Substitution trials on a minibinder against a DUF3016 domain-containing protein

Target, a DUF3016 domain-containing protein from unclassified Methylobacterium: MRRVVLAALTGLALGGPAVAQVGVRYVAPERFTDAEDRWASSGRSLRLTLAEMTRIFQDLGSRRLGPDESLDITVLDIDLAGYERPGFGTPSGLRIVQDFTPPRIRLAYALRRGKRVVASGEDTVTDPNFMLTANPRFSTGGLYYERAVLRDWFARRFPVPAGRG

Starting binder: DDDDEDLDDDDDFDEEGVEVQMDGGNLTFSASGGTAAELNVPPEEISEQIKDLKELRKSLKKSKDPEDRMIYNLVTAMAKFLLKYLAEQ

Predicted structure:
Amino acid sequence: MRRVVLAALTGLALGGPAVAQVGVRYVAPERFTDAEDRWASSGRSLRLTLAEMTRIFQDLGSRRLGPDESLDITVLDIDLAGYERPGFGTPSGLRIVQDFTPPRIRLAYALRRGKRVVASGEDTVTDPNFMLTANPRFSTGGLYYERAVLRDWFARRFPVPAGRG
Amino acid sequence: DDDDEDLDDDDDFDEEGVEVQMDGGNLTFSASGGTAAELNVPPEEISEQIKDLKELRKSLKKSKDPEDRMIYNLVTAMAKFLLKYLAEQ
């Protein structure tokens, strides 16, 4: 009777290391400062922004968290980089991004190791030099300025453990 | 109403400063010099977006404002890229 080994199709566990968990929730996202293309029938919807933002948090967190750590992010506001440019002939969903229009993301976080909260707080994530630090070669998708400021925030808030050098 | 088809002969266009990225059917355009533009273009809306980009380009063509010159360049690159994309389908 060898069904025990094959029934342990915990080959699901072989789908890669699921060693860190980043949970993201959004509080009243319809009230966010600038998280969708408001003047467009075909621009970036709020739902698309939130899905991409969640993916960014999960990707960046997975690079910083240890196997027994989990991170809960509560997003309180999103102000995307740039601005929608209303006016005659303006394409639906066009955003102009300039050095005085940095992204701003207001959030609360709680880092857990096991069941213990080891760090928590509230931040407004932004960078006045965001156009100098964003690099298109390292970013895909429509939120690459937001990804860059979040990458730096993760590095500051969740530094690599001291035993790694 | 002027449907300008001279995008290829535009002396004000600087292609070297413009990068284009495509992810999941959406296009993002960026340029050096402190100004970028993002446009989410679902494939079924490309022709409408080209029309709108040409209108904006026309409205900016004669402006001497430095920001408008940079936006003009980005919008011209967007329109040219989308026209090429349609032709290659």

All structures and binding outcomes described here were predicted by computation rather than measured.

1. When Ala36Leu and Leu39Phe were applied, contact with the target was predicted to weaken sharply. Ala36 had hydrogen-bonded backbone to backbone with target Val97, and Leu39, also in the binder's second strand, had rested on target Leu94. The variant could not be placed reliably, perhaps because larger side chains crowded this strand pairing. The starting design remained the running best.

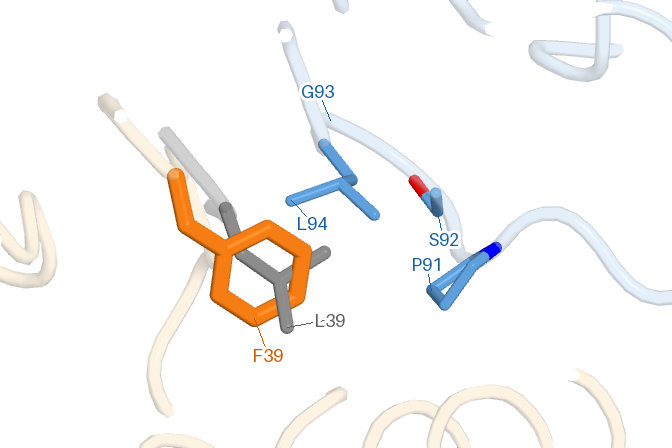
Leu39Phe near target Pro91, Ser92, Gly93 and Leu94, with the old side chain gray, the new one orange and target residues blue. Dashes in these pictures mark polar contacts in a single prediction; the discussion ignores those that don't recur across predictions.

2. Re: Asn26Glu and Leu60Phe on this binder, the prediction was much looser binding. Asn26, in the first strand, had made no consistent contact, and Leu60, in the first helix, had only grazed target Arg85. Those contacts did not explain why the variant lacked a dependable binding position. Both substitutions were dropped.

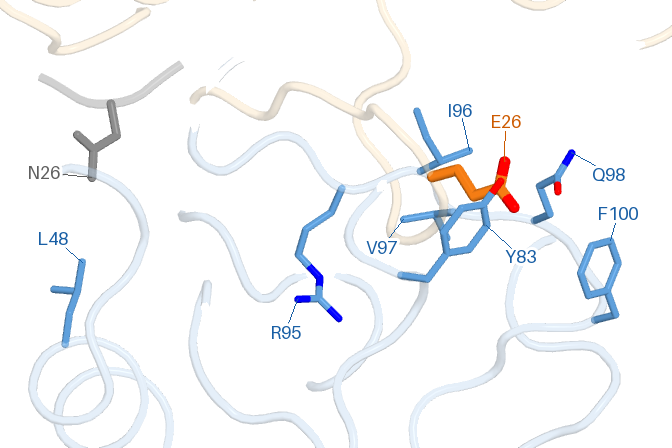
Asn26Glu, overlaid on the earlier design's pose, with target residues including Leu48, Tyr83 and Arg95.

3. Next to the running best, the Thr35Ile and Glu67Thr variant was predicted to bind better. In the second strand, Ile35 traded threonine's hydrogen bond to target Gln98 for packing against target Ile96 and Gln98. In the second helix, Thr67 gave up glutamate's hydrogen bond to target Tyr83. Binder Glu19 gained a salt bridge to target Arg137, and binder Gln21 a hydrogen bond to the backbone of target Ser139. Covering nonpolar surface may have helped, though neither substitution was tested alone. Both were carried forward.

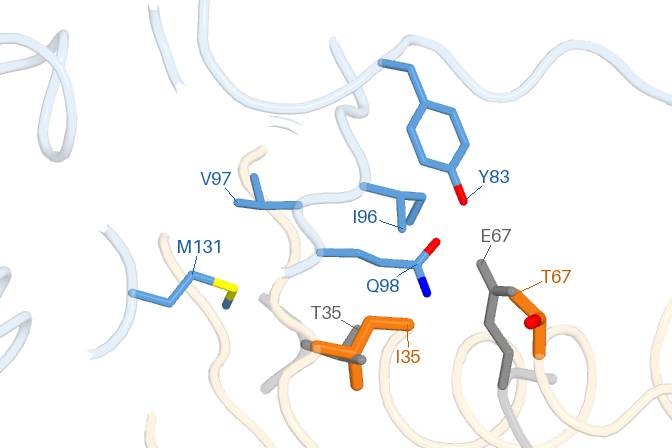
Thr35Ile and Glu67Thr with target Tyr83, Ile96 and Gln98.

4. With Ile35Met, Glu38Gln and Leu39Tyr applied to the second strand, contact was expected to weaken. Met35 kept isoleucine's partners, Gln38 kept the backbone pairing with target Arg95, and Tyr39 spread from target Leu94 onto Ser92 and Gly93. However, binder Gln49 and Gln21 lost their hydrogen bonds to the target backbone at Ser92 and Ser139, respectively. The added packing may not have repaid those losses. Nothing was kept.

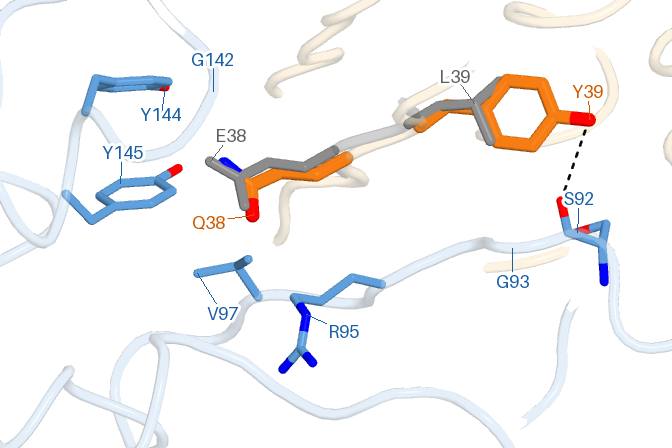
Glu38Gln and Leu39Tyr with target Ser92, Gly93, Arg95, Val97 and Tyr145.

5. As for Gln21His, Asn26Ile and Gln49Lys, the prediction was tighter binding. Loop residue His21 lay against target Pro136 instead of hydrogen-bonding to the nearby backbone. Ile26 lost asparagine's hydrogen bond to target Arg44 and just brushed target Gly142. Lys49, in the first helix, preserved the bond to the backbone of target Ser92, while binder Leu39 gained packing on target Pro91. With polar contacts lost, the reason for the gain was unclear. All three entered the running best.

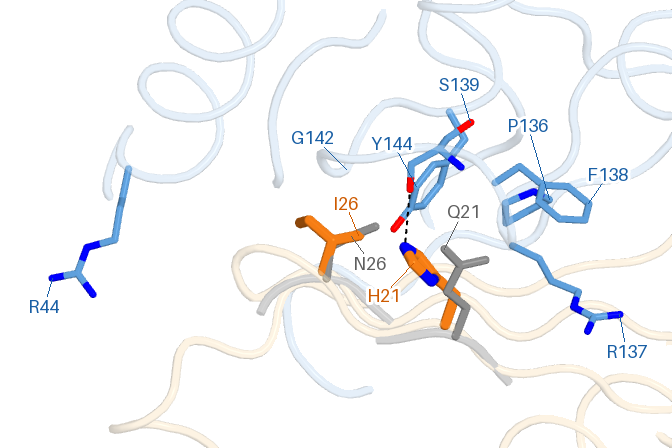
Gln21His and Asn26Ile with target Arg44, Pro136, Arg137, Ser139 and Gly142.

6. Compared with the running best, the His21Ile and Glu38Trp variant was predicted to bind far worse. Ile21 lost the contact with target Pro136. Glu38 had paired with the backbone of target Arg95, whereas Trp38 sat on target Pro91, Gly93 and Leu94 and bonded to the backbone of target Ser92. Binder Leu39 left target Pro91, suggesting that the strand had slipped out of alignment. The variant was discarded.

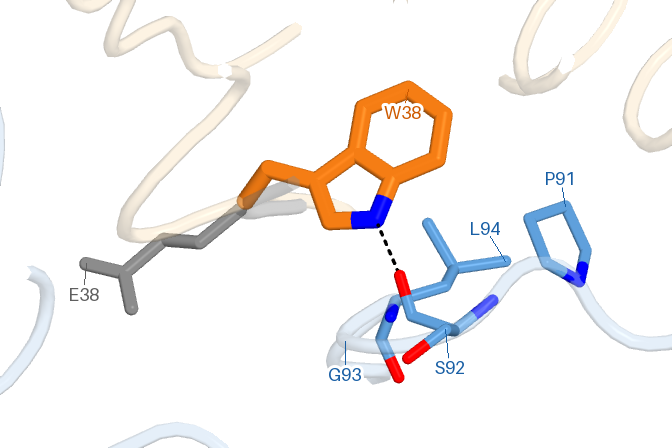
Glu38Trp with target Pro91 through Leu94, the old binder overlaid on the new pose.

7. When Asn40Ser, Asp52Phe and Ile71Tyr were applied, modelled contact weakened greatly. Strand position 40 stayed marginal, and Tyr71, in the second helix, still met target Ile96. In the first helix, Phe52 lay on target Ser92 and Leu94, whereas aspartate had met target Pro91. Binder Leu39 and Leu53 also lost that proline, so the added bulk may have disturbed the packing around it. The running best stood.

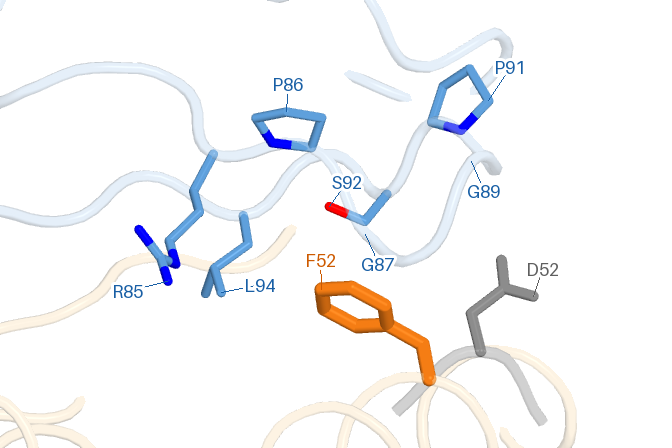
Asp52Phe with target Gly89, Pro91, Ser92 and Leu94.

8. Re: His21Val, Ser30Tyr and Ile71Asp, computed binding was looser. Val21 lost target Pro136, while first-strand Tyr30 reached target Pro136 and Arg137. Asp71 exchanged packing on target Ile96 for a salt bridge with target Arg85, and binder Asp23 lost its bond to the backbone of target Gly141. The new charge pair may have been a poor replacement for nonpolar contact, but its effect was not isolated. None was retained.

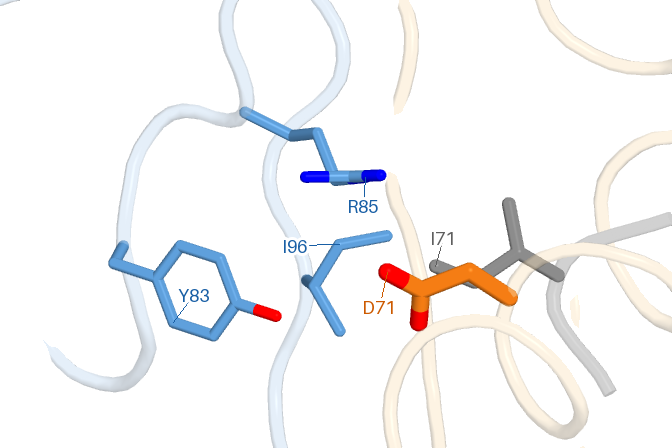
Ile71Asp with target Tyr83, Arg85 and Ile96.

9. Next to the running best, the Asn40Asp and Ile71Trp variant was expected to bind far worse. Position 40 again only skimmed the target. Trp71 kept target Ile96 and added target Arg85, but binder Ile35 lost its packing on target Ile96 and Gln98. The large indole ring plausibly competed with Ile35 for the same patch. Both substitutions were dropped.

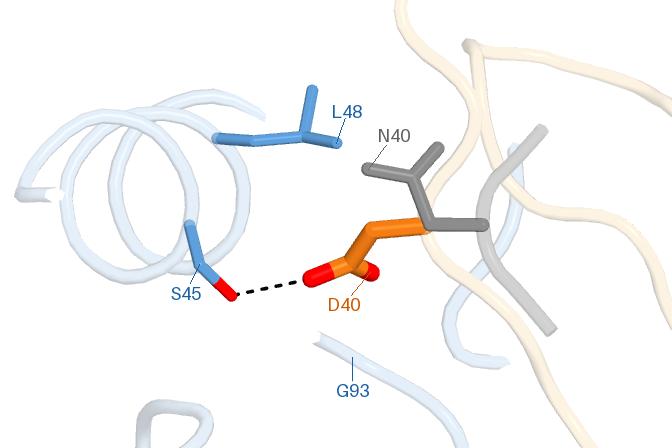
Asn40Asp with target Ser45, Leu48 and Gly93.

10. Once Glu19Tyr and Ala36Pro were applied, predicted contact weakened severely. Loop residue Tyr19 replaced the salt bridge to target Arg137 with a hydrogen bond and packing. Pro36 retained a backbone bond to target Val97 and packed against it and target Met131. Proline lacks an amide hydrogen, however, and may have strained the strand. Binder Glu38 also came near the like charge of target Glu146. Neither substitution was kept.

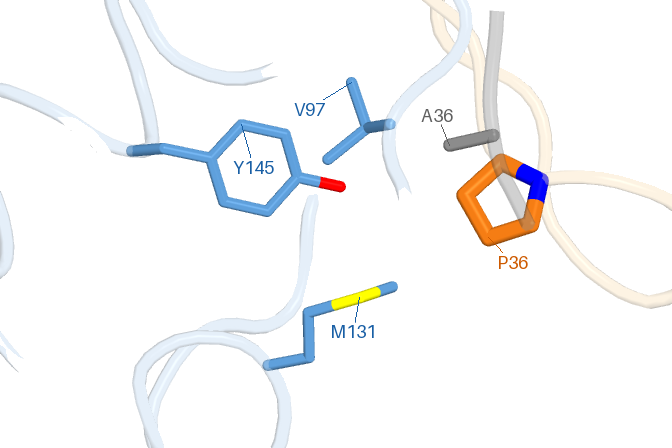
Ala36Pro with target Val97, Met131 and Tyr145.

11. For His21Glu and Ile35Asp on this binder, the prediction was looser binding. Position 21 moved from target Pro136 to Arg137. Asp35 lost isoleucine's packing on target Ile96 and Gln98, which binder Met70 took up. A short, charged side chain probably suited that patch poorly, although Glu21 may also have contributed. The running best was unchanged.

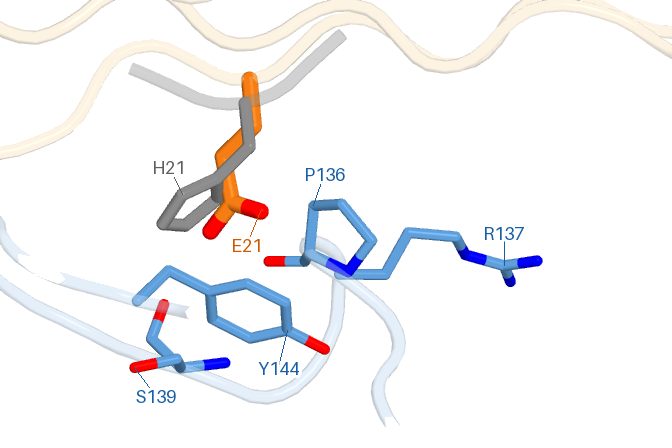
His21Glu with target Pro136, Arg137, Ser139 and Tyr144.

12. Beside the running best, the Thr28Ile, Ile35Val and Glu55Lys variant was predicted to bind about equally well. First-strand position 28 lost target Tyr144, and the shorter Val35 held target Gln98 but not Ile96. Helix position 55 only grazed target Gly89 with either charge. New packing of binder Leu27 on target Gly142 and binder Phe29 on target Pro136 may have offset the losses. The variant was not adopted.

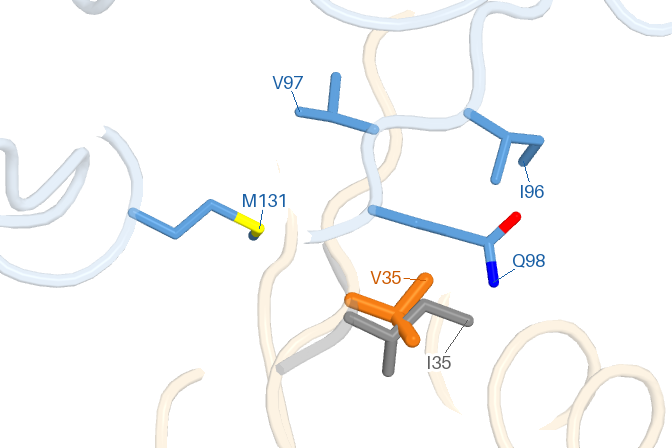
Ile35Val with target Ile96, Val97, Gln98 and Met131.

13. When Ile26Asn and Ala37Leu were applied, contact was expected to persist essentially unchanged. The restored Asn26 settled against target Gly142, and second-strand Leu37 packed against target Leu94 and Ile96, which alanine had hardly reached. This closer contact brought no evident benefit, and the result suggested that isoleucine was not essential at 26. The running best kept Ile26 and Ala37.

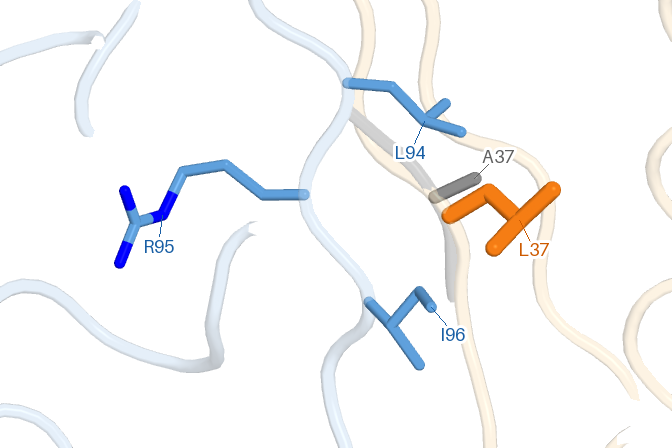
Ala37Leu with target Leu94, Arg95 and Ile96.

14. Re: Thr28Val and Ser30Glu in the first strand, modelled binding was tighter. Val28, shaped like threonine but without its hydroxyl, stayed on target Tyr144. The longer Glu30 hydrogen-bonded to target Tyr145, which serine had only brushed. Binder Glu38 gained a salt bridge to target Arg44, and binder Lys49 a bond to the backbone of target Ser42. These polar links plausibly explained the gain, and the pair was carried forward together.

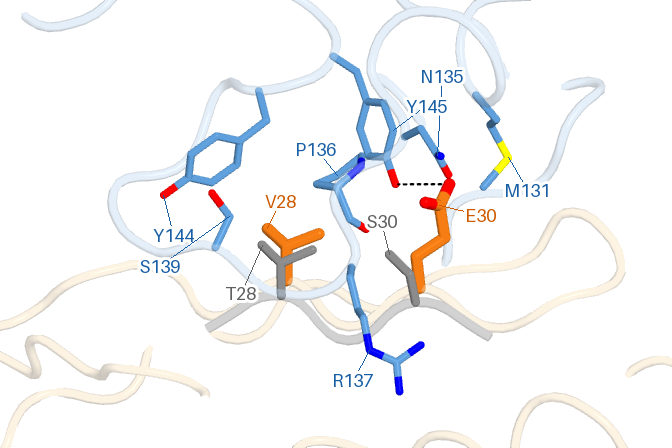
Ser30Glu and Thr28Val with target Pro136, Tyr144 and Tyr145.

15. Against the running best, the Ile26Phe, Leu53Phe and Leu56Ile variant was predicted to bind worse. Phe26 extended from target Gly142 to Gly141. In the first helix, positions 53 and 56 left target Pro91 for target Leu94 and Phe88, respectively. The binder shifted, its Leu39 losing target Pro91 and Leu94 and its Glu38 losing the salt bridge. The original leucines probably fitted around the proline better. Nothing was kept.

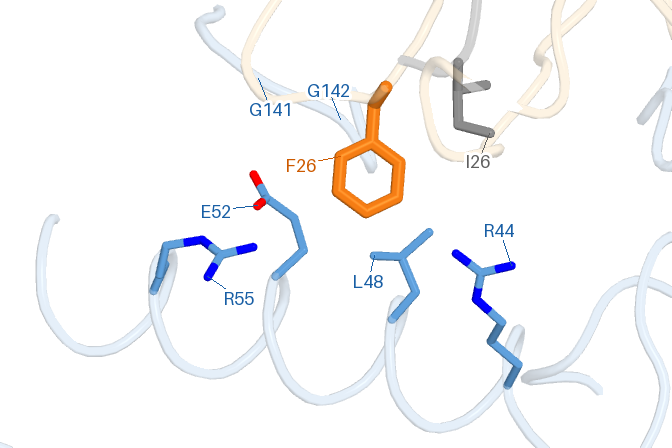
Ile26Phe with target Arg44, Gly141 and Gly142.

16. With Ala37His and Ile71Leu applied, contact was predicted to weaken drastically. Ala37 had lightly touched target Leu94 through Ile96, and Ile71 had rested on target Ile96. No trustworthy arrangement of the complex emerged, leaving the cause unresolved. Leucine had been tolerated at 37, so histidine's polarity or shape, or the altered branching at 71, seemed likelier than added size alone. Both were dropped.

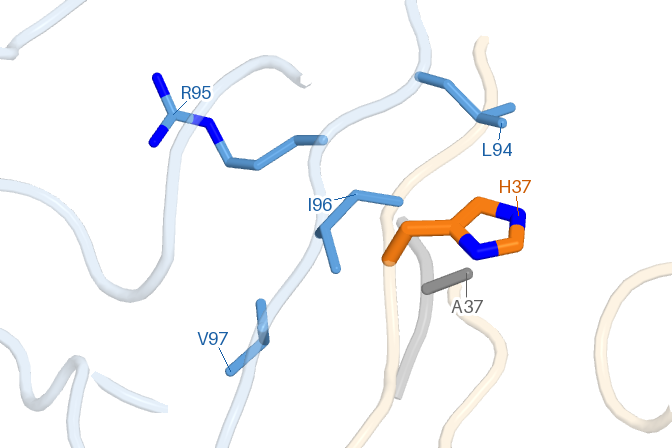
Ala37His with target Leu94 through Val97.

17. As for Glu15Pro and Leu39Asn, predicted binding was much looser. Loop position 15 had no lasting target contact in either form. Asn39 kept target Leu94 and bonded to the backbone of target Ser92, but lost packing on target Pro91 and Gly93. The hydrogen bonds from binder Glu30 to target Tyr145 and binder Lys49 to target Ser42 also disappeared. A polar amide probably could not replace leucine's nonpolar fit, though an effect of Pro15 was not excluded. Neither was retained.

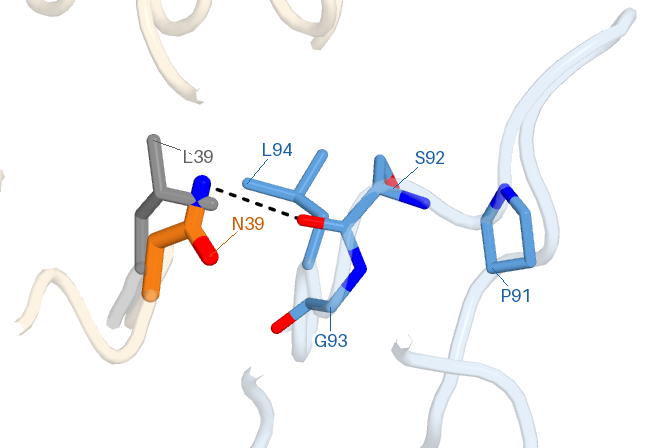
Leu39Asn with target Pro91, Ser92, Gly93 and Leu94.

The overall best was the design from trial 14, carrying Gln21His, Asn26Ile, Thr28Val, Ser30Glu, Thr35Ile, Gln49Lys and Glu67Thr. It was predicted to bind far better than the start, with a confidently modelled interface.

Final binder: DDDDEDLDDDDDFDEEGVEVHMDGGILVFEASGGIAAELNVPPEEISEKIKDLKELRKSLKKSKDPTDRMIYNLVTAMAKFLLKYLAEQ

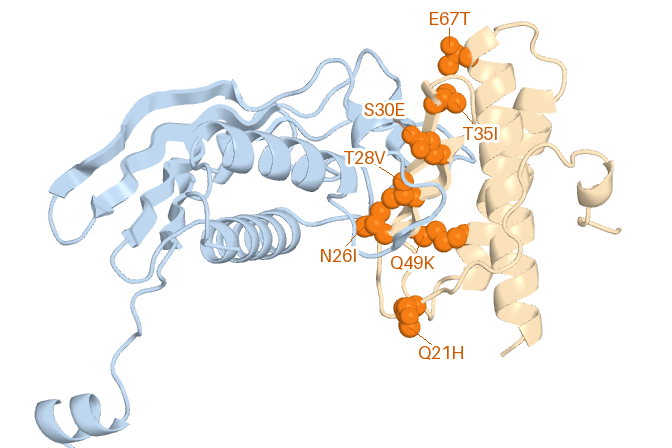
The final complex, with the target pale blue, the binder pale orange and side chains that differ from the start as orange spheres.

The predictions favored a binder whose second strand paired with the target backbone, joining binder Gly34, Ala36 and Glu38 to target Asp99, Val97 and Arg95. Medium-sized aliphatic side chains flanked that pairing. Binder Ile35 and Ile71 covered target Ile96, while binder Leu39, Leu53 and Leu56, together with Asp52, surrounded target Pro91. In the first strand, compact Val28 suited target Tyr144. Long polar side chains completed the interface, with binder Glu30 reaching target Tyr145, binder Glu38 reaching target Arg44, and binder Lys49 reaching the backbone of target Ser42 and Ser92.

The predictions disfavored variants with aromatic residues at binder positions 38, 39, 52, 53 or 71, leucine or proline at 36, aspartate at 35 or 71, asparagine at 39, or His37 combined with Leu71. Because substitutions always came in groups, these cautions were inferences rather than isolated effects. Overall, the favored designs added contacts while preserving the strand pairing and the packing around target Pro91 and Ile96.